# Mutating a nanobody against a bacterial ATP synthase delta/epsilon domain

The target is a bacterial ATP synthase F1 complex delta/epsilon subunit N-terminal domain-containing protein.

Target sequence: MELVISSPLQRNVHDVAWVELNSDVGNLIIQPSHAPMVIALKRDSQVIYGLMSGKQDTITVVSGIAHVTRESVLLLVV

Starting nanobody, numbered sequentially along its chain: QVQLVESGGGLVQVGGSLRLSCVVSGSVSNILFIGWYRQAPGKRREMVADIYDDGTLNYAGSVKGRFTISRDNAKKTSYLQMNNVKPEDTGVYYCRLAASQSYWGQGTQVTVSS

The two are predicted to dock like this:
Amino acid sequence: MELVISSPLQRNVHDVAWVELNSDVGNLIIQPSHAPMVIALKRDSQVIYGLMSGKQDTITVVSGIAHVTRESVLLLVV
Amino acid sequence: QVQLVESGGGLVQVGGSLRLSCVVSGSVSNILFIGWYRQAPGKRREMVADIYDDGTLNYAGSVKGRFTISRDNAKKTSYLQMNNVKPEDTGVYYCRLAASQSYWGQGTQVTVSS
């Protein structure tokens, strides 16, 4: 599954097994073939993802949205 | 409701061994993995080991060869065997169950003394 992290200054692309998102309505883990959705990310929240290698990484987002498709997650963040 | 309870933490001497347990109660479908994480004072929580539903194992480089994750599905329990412990292994150890969301245990303190 492709994870794209897009901010005004940079764009990073990762091949991931899962993405963990935090919204005002709860915690959510996105796996491949997850139903399409758009999620507002909780302000000053963490996004955590598992790479295909088994390594896990974390970013902190000030604000943004996640656009989930069955094959990708696009984060539009600052 | 899902609950995770860690146990087995405590004081251990450098080079010693300790075994942590995580018991899962409640029902969870579509489990992705169960894992162990740790947090030292003033540091971010970091992954130590996880075991995926298909049996795939992952370890942080700092513990590979010293720690072993395992599970007993009949007891709904995950184990972390910690061998040859180092001062850097000191911290609170958390169990995590990843499914549609994450579930976390309360943590168990591990302190490595010289």

Every structure and effect described here is a prediction, and none rests on a measurement.

## The CDR2 and CDR3 contacts

Step 1 introduces Y52F/S102T into the starting nanobody, and the variant is predicted to bind far worse. Originally, Tyr52 hydrogen-bonds to target Trp18, while Ser102 bonds to target Glu20 and, through its backbone, to target Asn27. Phenylalanine removes a hydroxyl and threonine adds a methyl branch. Either could disturb these bonds, but the variant cannot be placed reliably on the target. The starting design remains the current lead.

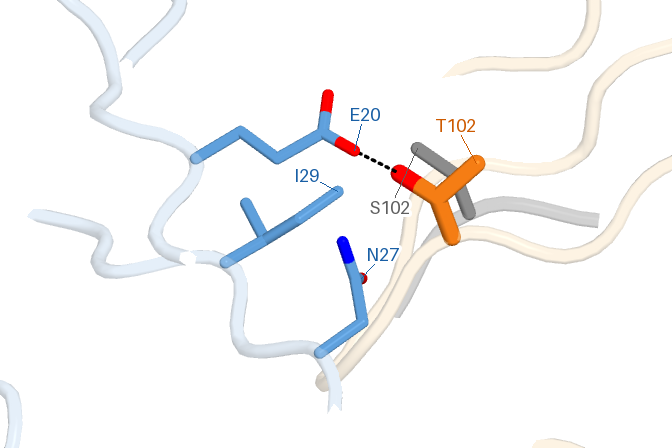
S102T is shown beside target Glu20, Asn27 and Ile29, with the old side chain gray, the new one orange and target residues blue. The close-ups each come from a single predicted structure, whose polar contacts are dashed; a bond that most other predictions lack is treated as absent in the text.

Step 2, N58Y/Q101R, is predicted to be beneficial. Asn58 in CDR2 rests against target Gly54, and the larger tyrosine reaches target Ser53 as well. Glycine leaves the backbone exposed, which may suit a flat ring. In CDR3, Arg101 lies against target Asn27 as glutamine did. The wider packing is a plausible source of the gain, although either mutation could contribute. Both enter the current lead.

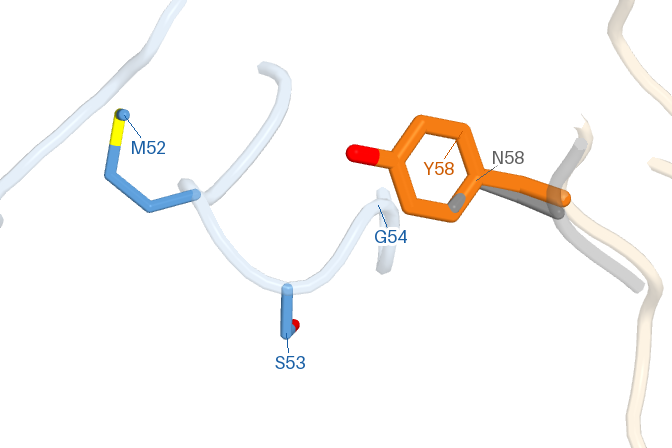
N58Y is shown with target Met52, Ser53 and Gly54.

Step 3 tries F33D/Y58L/S100R, which is predicted to be highly damaging. In the current lead, Phe33 packs against target Trp18, Tyr58 covers target Ser53 and Gly54, and Ser100 pairs its backbone with that of target Ile29. No dependable complex emerges for the variant. Replacing an aromatic partner of tryptophan with a small, charged aspartate is one likely cost.

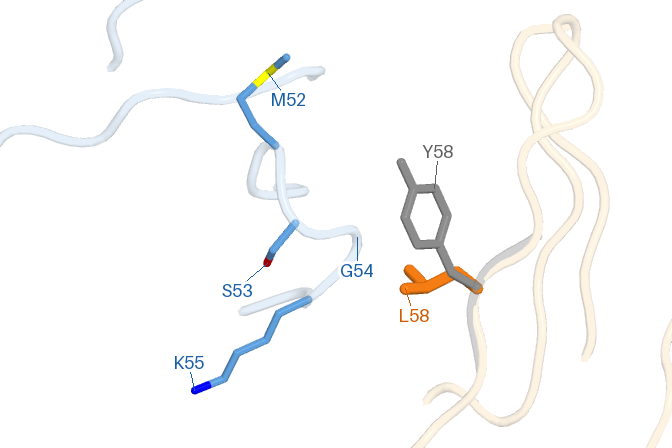
Y58L, overlaid on the earlier design's pose, appears near target Met52, Ser53, Gly54 and Lys55.

## CDR1 and CDR2 around target Trp18 and Gly54

With L32E/S102T, step 4 is predicted to bind much worse. Leu32 in CDR1 normally sits against target Trp18 and Gln31, and glutamate would bring a charge into that packing. The variant has no trustworthy binding geometry to inspect. It shares S102T with step 1, which casts suspicion on threonine without isolating its effect.

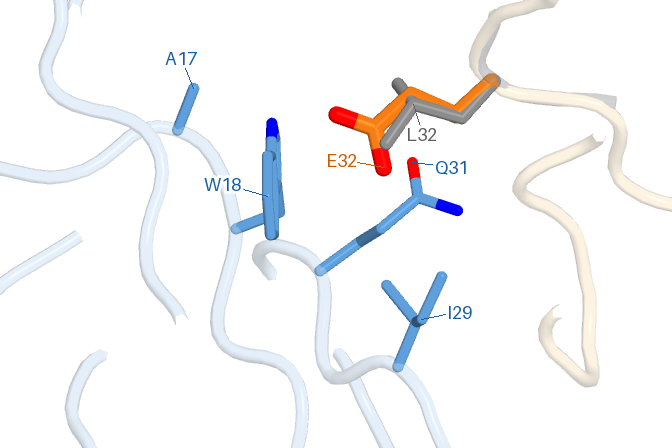
L32E is laid onto the earlier design's pose beside target Ala17, Trp18, Ile29 and Gln31.

Step 5 makes L57I/Y58F and is predicted to bind better. Phe58 keeps the packing against target Ser53 and Gly54, suggesting that this contact depends on the ring more than the hydroxyl. Binder residue 57 has no persistent target contact as leucine or isoleucine, so the contacts leave the gain unexplained. This variant becomes the current lead.

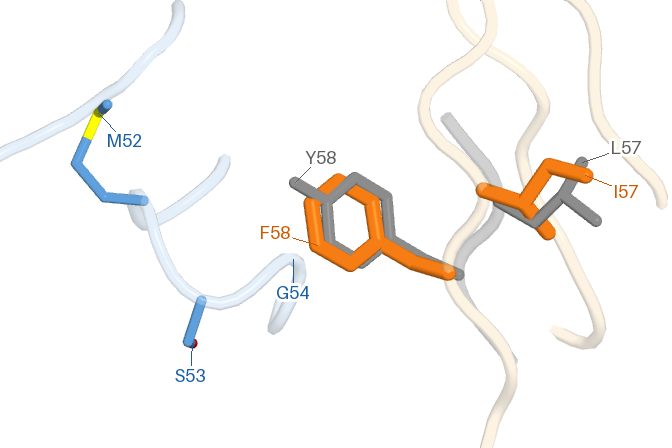
Y58F and L57I are shown with target Met52, Ser53 and Gly54.

In step 6, Y52D/S100V is predicted to be strongly deleterious. Tyr52 in the current lead both packs against and hydrogen-bonds to target Trp18, and aspartate is probably too short to do the same. Branched valine might also strain the backbone pairing between binder position 100 and target Ile29. Both ideas remain inferences, since the variant's placement is uncertain.

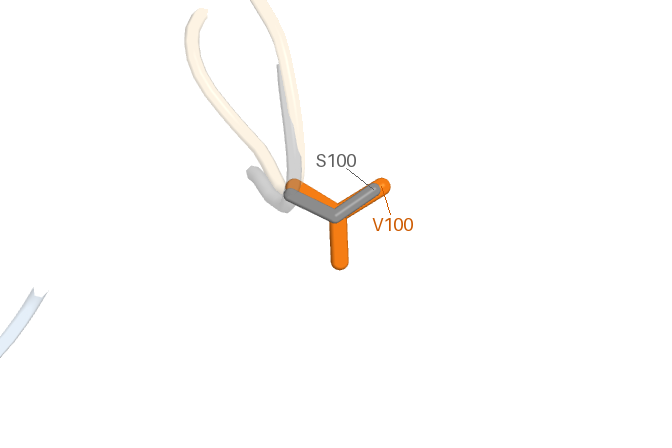
S100V is shown with no target residue close enough to be drawn.

Step 7 combines I31P/F58Y/S100D, a set predicted to be advantageous. Pro31, like the isoleucine before it, makes no lasting target contact. Tyr58 still covers target Ser53 and Gly54, and Asp100 keeps the backbone bond to target Ile29.

The differences lie elsewhere: binder Asn30 and Ala99 gain backbone hydrogen bonds to target Gln31, while framework Tyr37 loses its packing against target Gln56. Each new bond is next to a mutated position, so proline, which restricts the backbone, and aspartate may act by shaping their loops. All three mutations pass into the current lead.

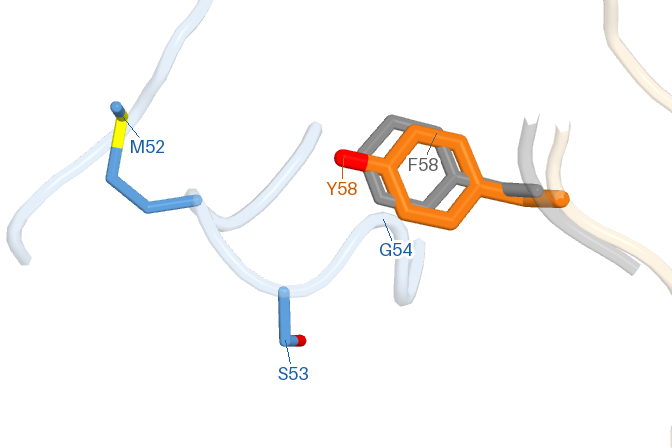
F58Y is shown beside target Met52, Ser53 and Gly54.

## CDR3 along target Asn27 to Gln31

Step 8, Y58I/R101T, is predicted to bind far worse. Thr101 replaces arginine's packing against target Asn27 with hydrogen bonds to that residue's side chain and backbone. Ile58 touches target Gly54 but no longer target Ser53. New hydrogen bonds need not repay lost packing, partly because polar groups must give up water to form them.

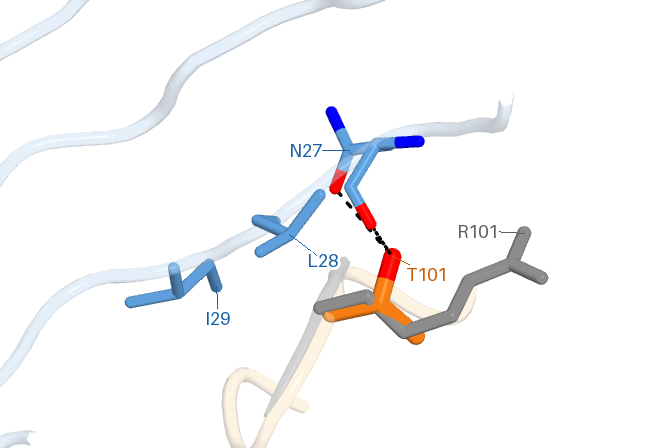
R101T is shown with target Asn27, Leu28 and Ile29.

The Y58H/A99I pair of step 9 is predicted to be very damaging. The smaller ring of His58 reaches only target Gly54. Ile99 merely grazes target Ile29 and Gln31, and the backbone bonds from binder positions 99 and 30 to target Gln31 both disappear. A branched side chain may fit poorly where alanine lets the loop approach closely.

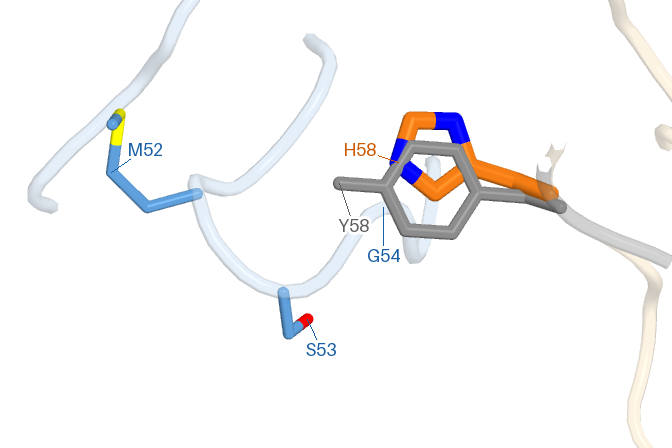
Y58H appears next to target Met52, Ser53 and Gly54.

Step 10 brings in Y52R/S102Y and is predicted to bind much worse. It yields no reliable model of the complex. Arginine replaces the tyrosine that bonds to target Trp18, and a bulky ring replaces the serine that bonds to target Glu20 and Asn27. Tyrosine retains a hydroxyl at position 102, but probably holds it too far out to stand in for serine.

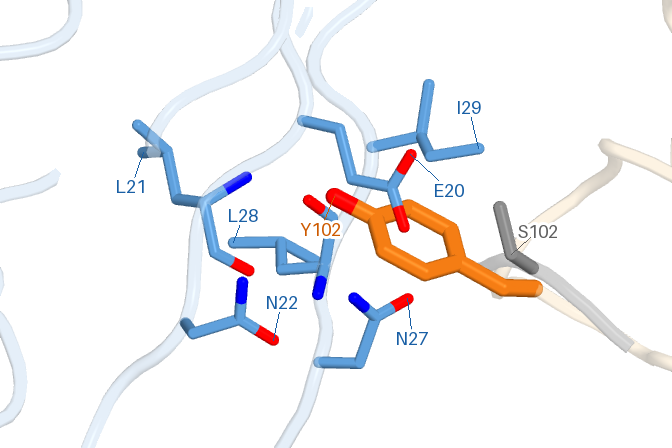
S102Y, superimposed on the earlier design's pose, is shown with target residues including Glu20, Asn27 and Ile29.

For step 11, N30R/T56N/A99D is predicted to be markedly deleterious. Arg30 and Asp99 both lack the backbone bonds their predecessors make to target Gln31, and Asp99 only brushes target Ile29 and Gln31. Binder position 56 has no stable contact before or after. As in step 9, side-chain changes seem able to undo backbone bonds, perhaps by moving a loop.

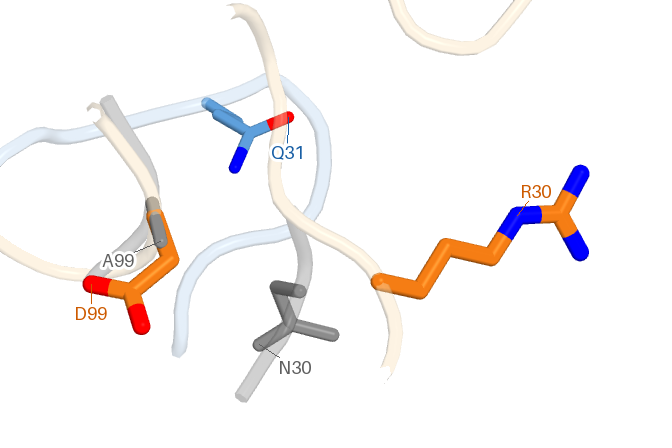
A99D and N30R are shown with target Gln31.

Step 12 tests Y58N/R101G/S102Y, and the result is predicted to bind far worse. The mutations remove the ring lying on target Ser53 and Gly54, the side chain against target Asn27 and the serine bonded to target Glu20. Glycine may also loosen CDR3. With no credible bound arrangement, the structure offers no way to weigh these costs.

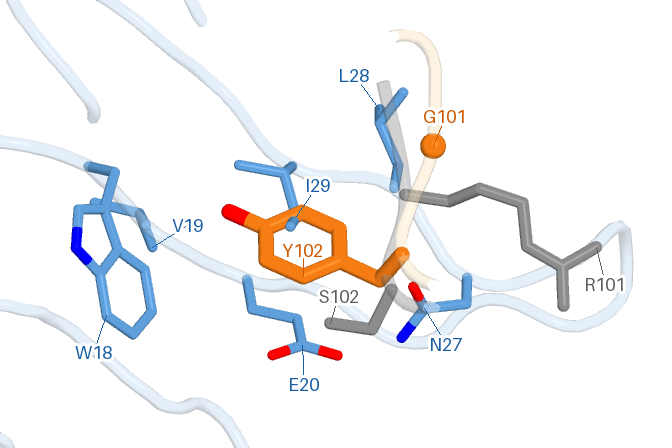
S102Y and R101G are overlaid on the earlier design's pose near target Trp18, Glu20, Asn27 and Ile29.

## Target Gln56, Glu20 and the neighboring contacts

D50S/Y58L/D100E, in step 13, is predicted to be severely damaging. Ser50 preserves the hydrogen bond to target Gln56, and Glu100 preserves the backbone pairing with target Ile29. However, Leu58 misses target Ser53, and unchanged Ala99 loses its bond to target Gln31. Part of the cost may therefore fall on a neighbor of a mutated residue.

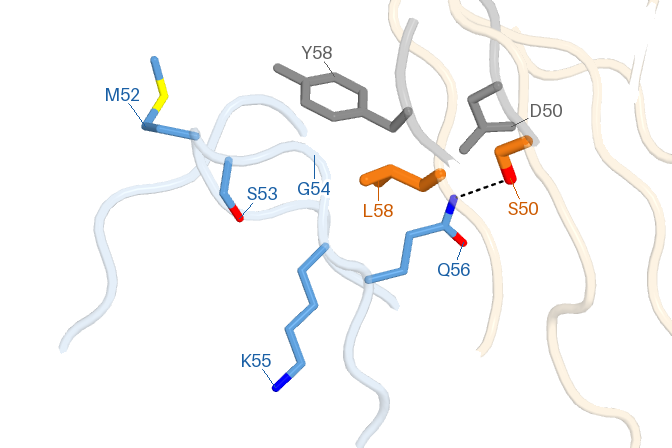
Y58L and D50S are shown along target Met52 to Gln56.

Step 14 introduces Y52H/Y58F/R101Y and is predicted to bind substantially worse. His52 loses the bond to target Trp18, Phe58 touches only target Gly54, and Tyr101 lies against target Gly26 and Leu28 instead of Asn27. Backbone bonds from binder Asn30, Ala99 and Ser102 also vanish.

New packing appears, with binder Tyr37, Arg96 and Ser102 meeting target Gln56, Trp18 and Glu20 respectively, but apparently does not compensate. Because Phe58 is part of the gain in step 5, the other two mutations are the likelier causes.

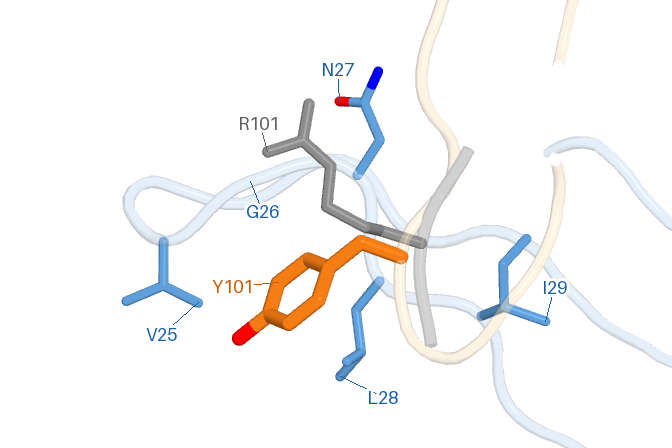
R101Y is shown beside target Val25 to Ile29.

In step 15, Y52F/Y58Q/R96Y is predicted to be highly deleterious. Arg96 in CDR3 forms a salt bridge with target Glu20 and a hydrogen bond to target Gln56, and tyrosine cannot supply its positive charge. The binder also gives up the Tyr52 hydroxyl and the Tyr58 ring. Any of these losses could explain why no convincing complex is modelled.

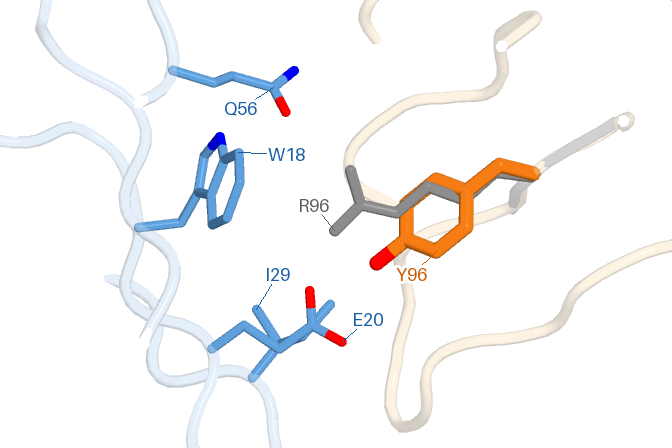
R96Y is laid onto the earlier design's pose among target Trp18, Glu20, Ile29 and Gln56.

Step 16, D50E/A99F/D100S, is predicted to bind far worse. In the current lead these positions hydrogen-bond to target Gln56, Gln31 and Ile29 respectively, but the variant cannot be positioned with confidence. Ser100 supports the same backbone pairing in earlier designs, so the longer Glu50 and bulky Phe99 are more suspect.

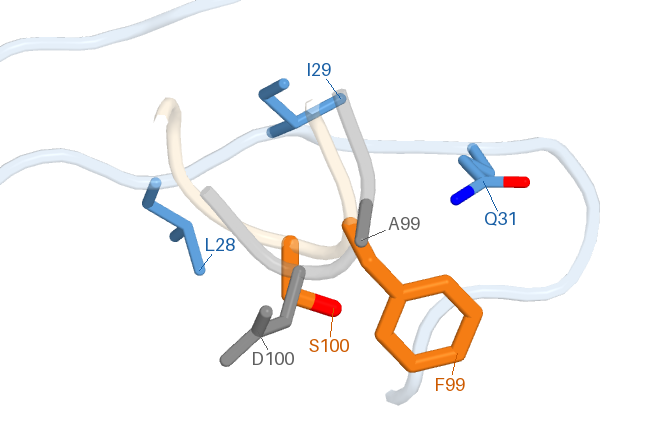
D100S and A99F, overlaid on the earlier design's pose, appear with target Leu28, Ile29 and Gln31.

Step 17 applies I57L/Y58N/D100W, which is predicted to be strongly damaging. Leu57 still has no steady partner, and Asn58 scarcely reaches target Gly54. Trp100 keeps the backbone bond to target Ile29, yet the nanobody shifts, and Asn30 and Ala99 lose their bonds to target Gln31. Added bulk at position 100, the missing ring at 58, or both may drive the movement.

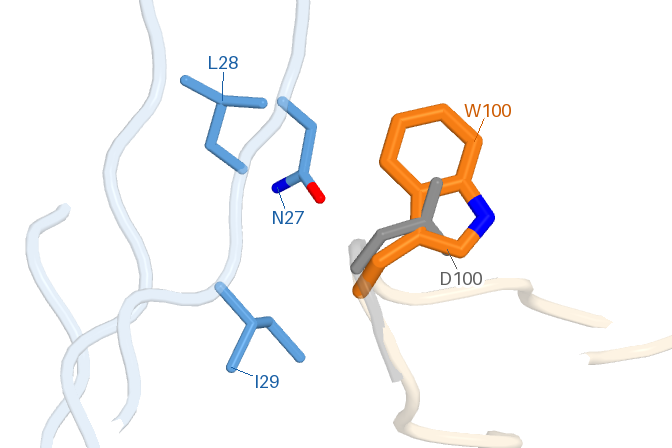
D100W is shown with target Asn27, Leu28 and Ile29.

With D50W/Y58N, step 18 is predicted to bind much worse. Trp50 gives up aspartate's hydrogen bond to target Gln56 for a glancing contact with target Gly54. Asn58 packs against that glycine but not target Ser53. A large ring at position 50 appears to replace neither the polar bond there nor the ring lost from position 58.

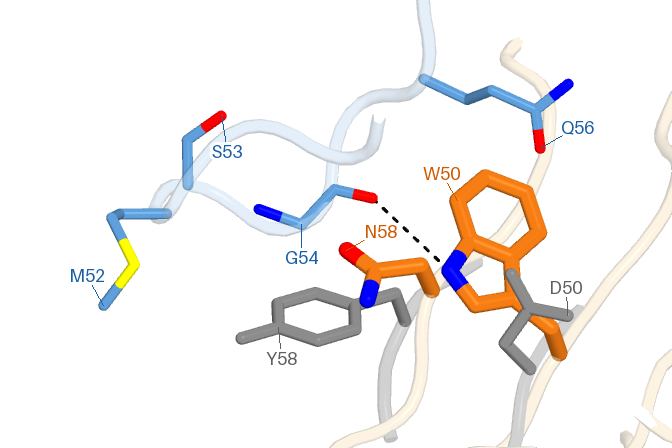
Y58N and D50W are shown with target Met52, Ser53, Gly54 and Gln56.

## The whole interface

The best design is the one from step 7. It differs from the start by I31P/L57I/N58Y/S100D/Q101R and is predicted to bind far better, with moderate confidence in its modelled interface.

Final sequence: QVQLVESGGGLVQVGGSLRLSCVVSGSVSNPLFIGWYRQAPGKRREMVADIYDDGTIYYAGSVKGRFTISRDNAKKTSYLQMNNVKPEDTGVYYCRLAADRSYWGQGTQVTVSS

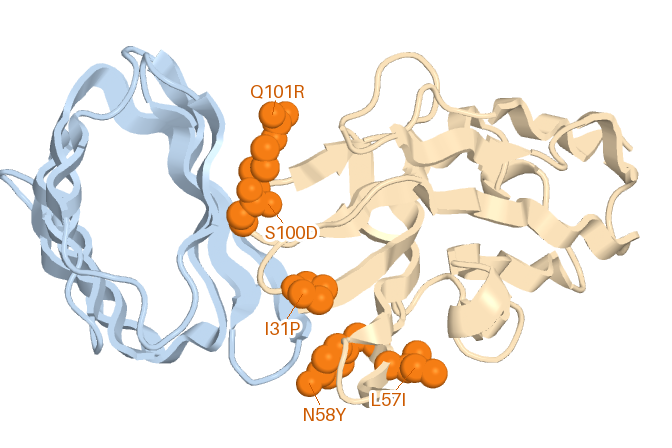
The final complex is shown with the target pale blue, the binder pale orange and side chains that differ from the start as orange spheres.

The predictions favor a binder that surrounds target Trp18 with nonpolar Leu32 and Phe33 and a hydrogen-bonding Tyr52. They also favor a polar network in which positive Arg96 and small Ser102 engage target Glu20, while Tyr37, Asp50 and Arg96 bond to target Gln56. At binder position 58, tyrosine or phenylalanine can span target Ser53 and Gly54, which none of the other residues tried is seen to do.

Along target Asn27 to Gln31, much of the contact comes from the binder's backbone at positions 30, 99, 100 and 102, so loop shape probably matters. The favored combination is Asn30 and Pro31 in CDR1 with Ala99, Asp100 and Ser102 in CDR3, and the long Arg101 resting against target Asn27.

The predictions argue against acidic residues at binder positions 32 and 33, larger side chains at 50, 99 and 102, aliphatic or smaller polar residues at 58, and replacement of Tyr52 or Arg96. Every step changes several residues together, so these preferences are inferred from combinations and are best supported where a pattern recurs.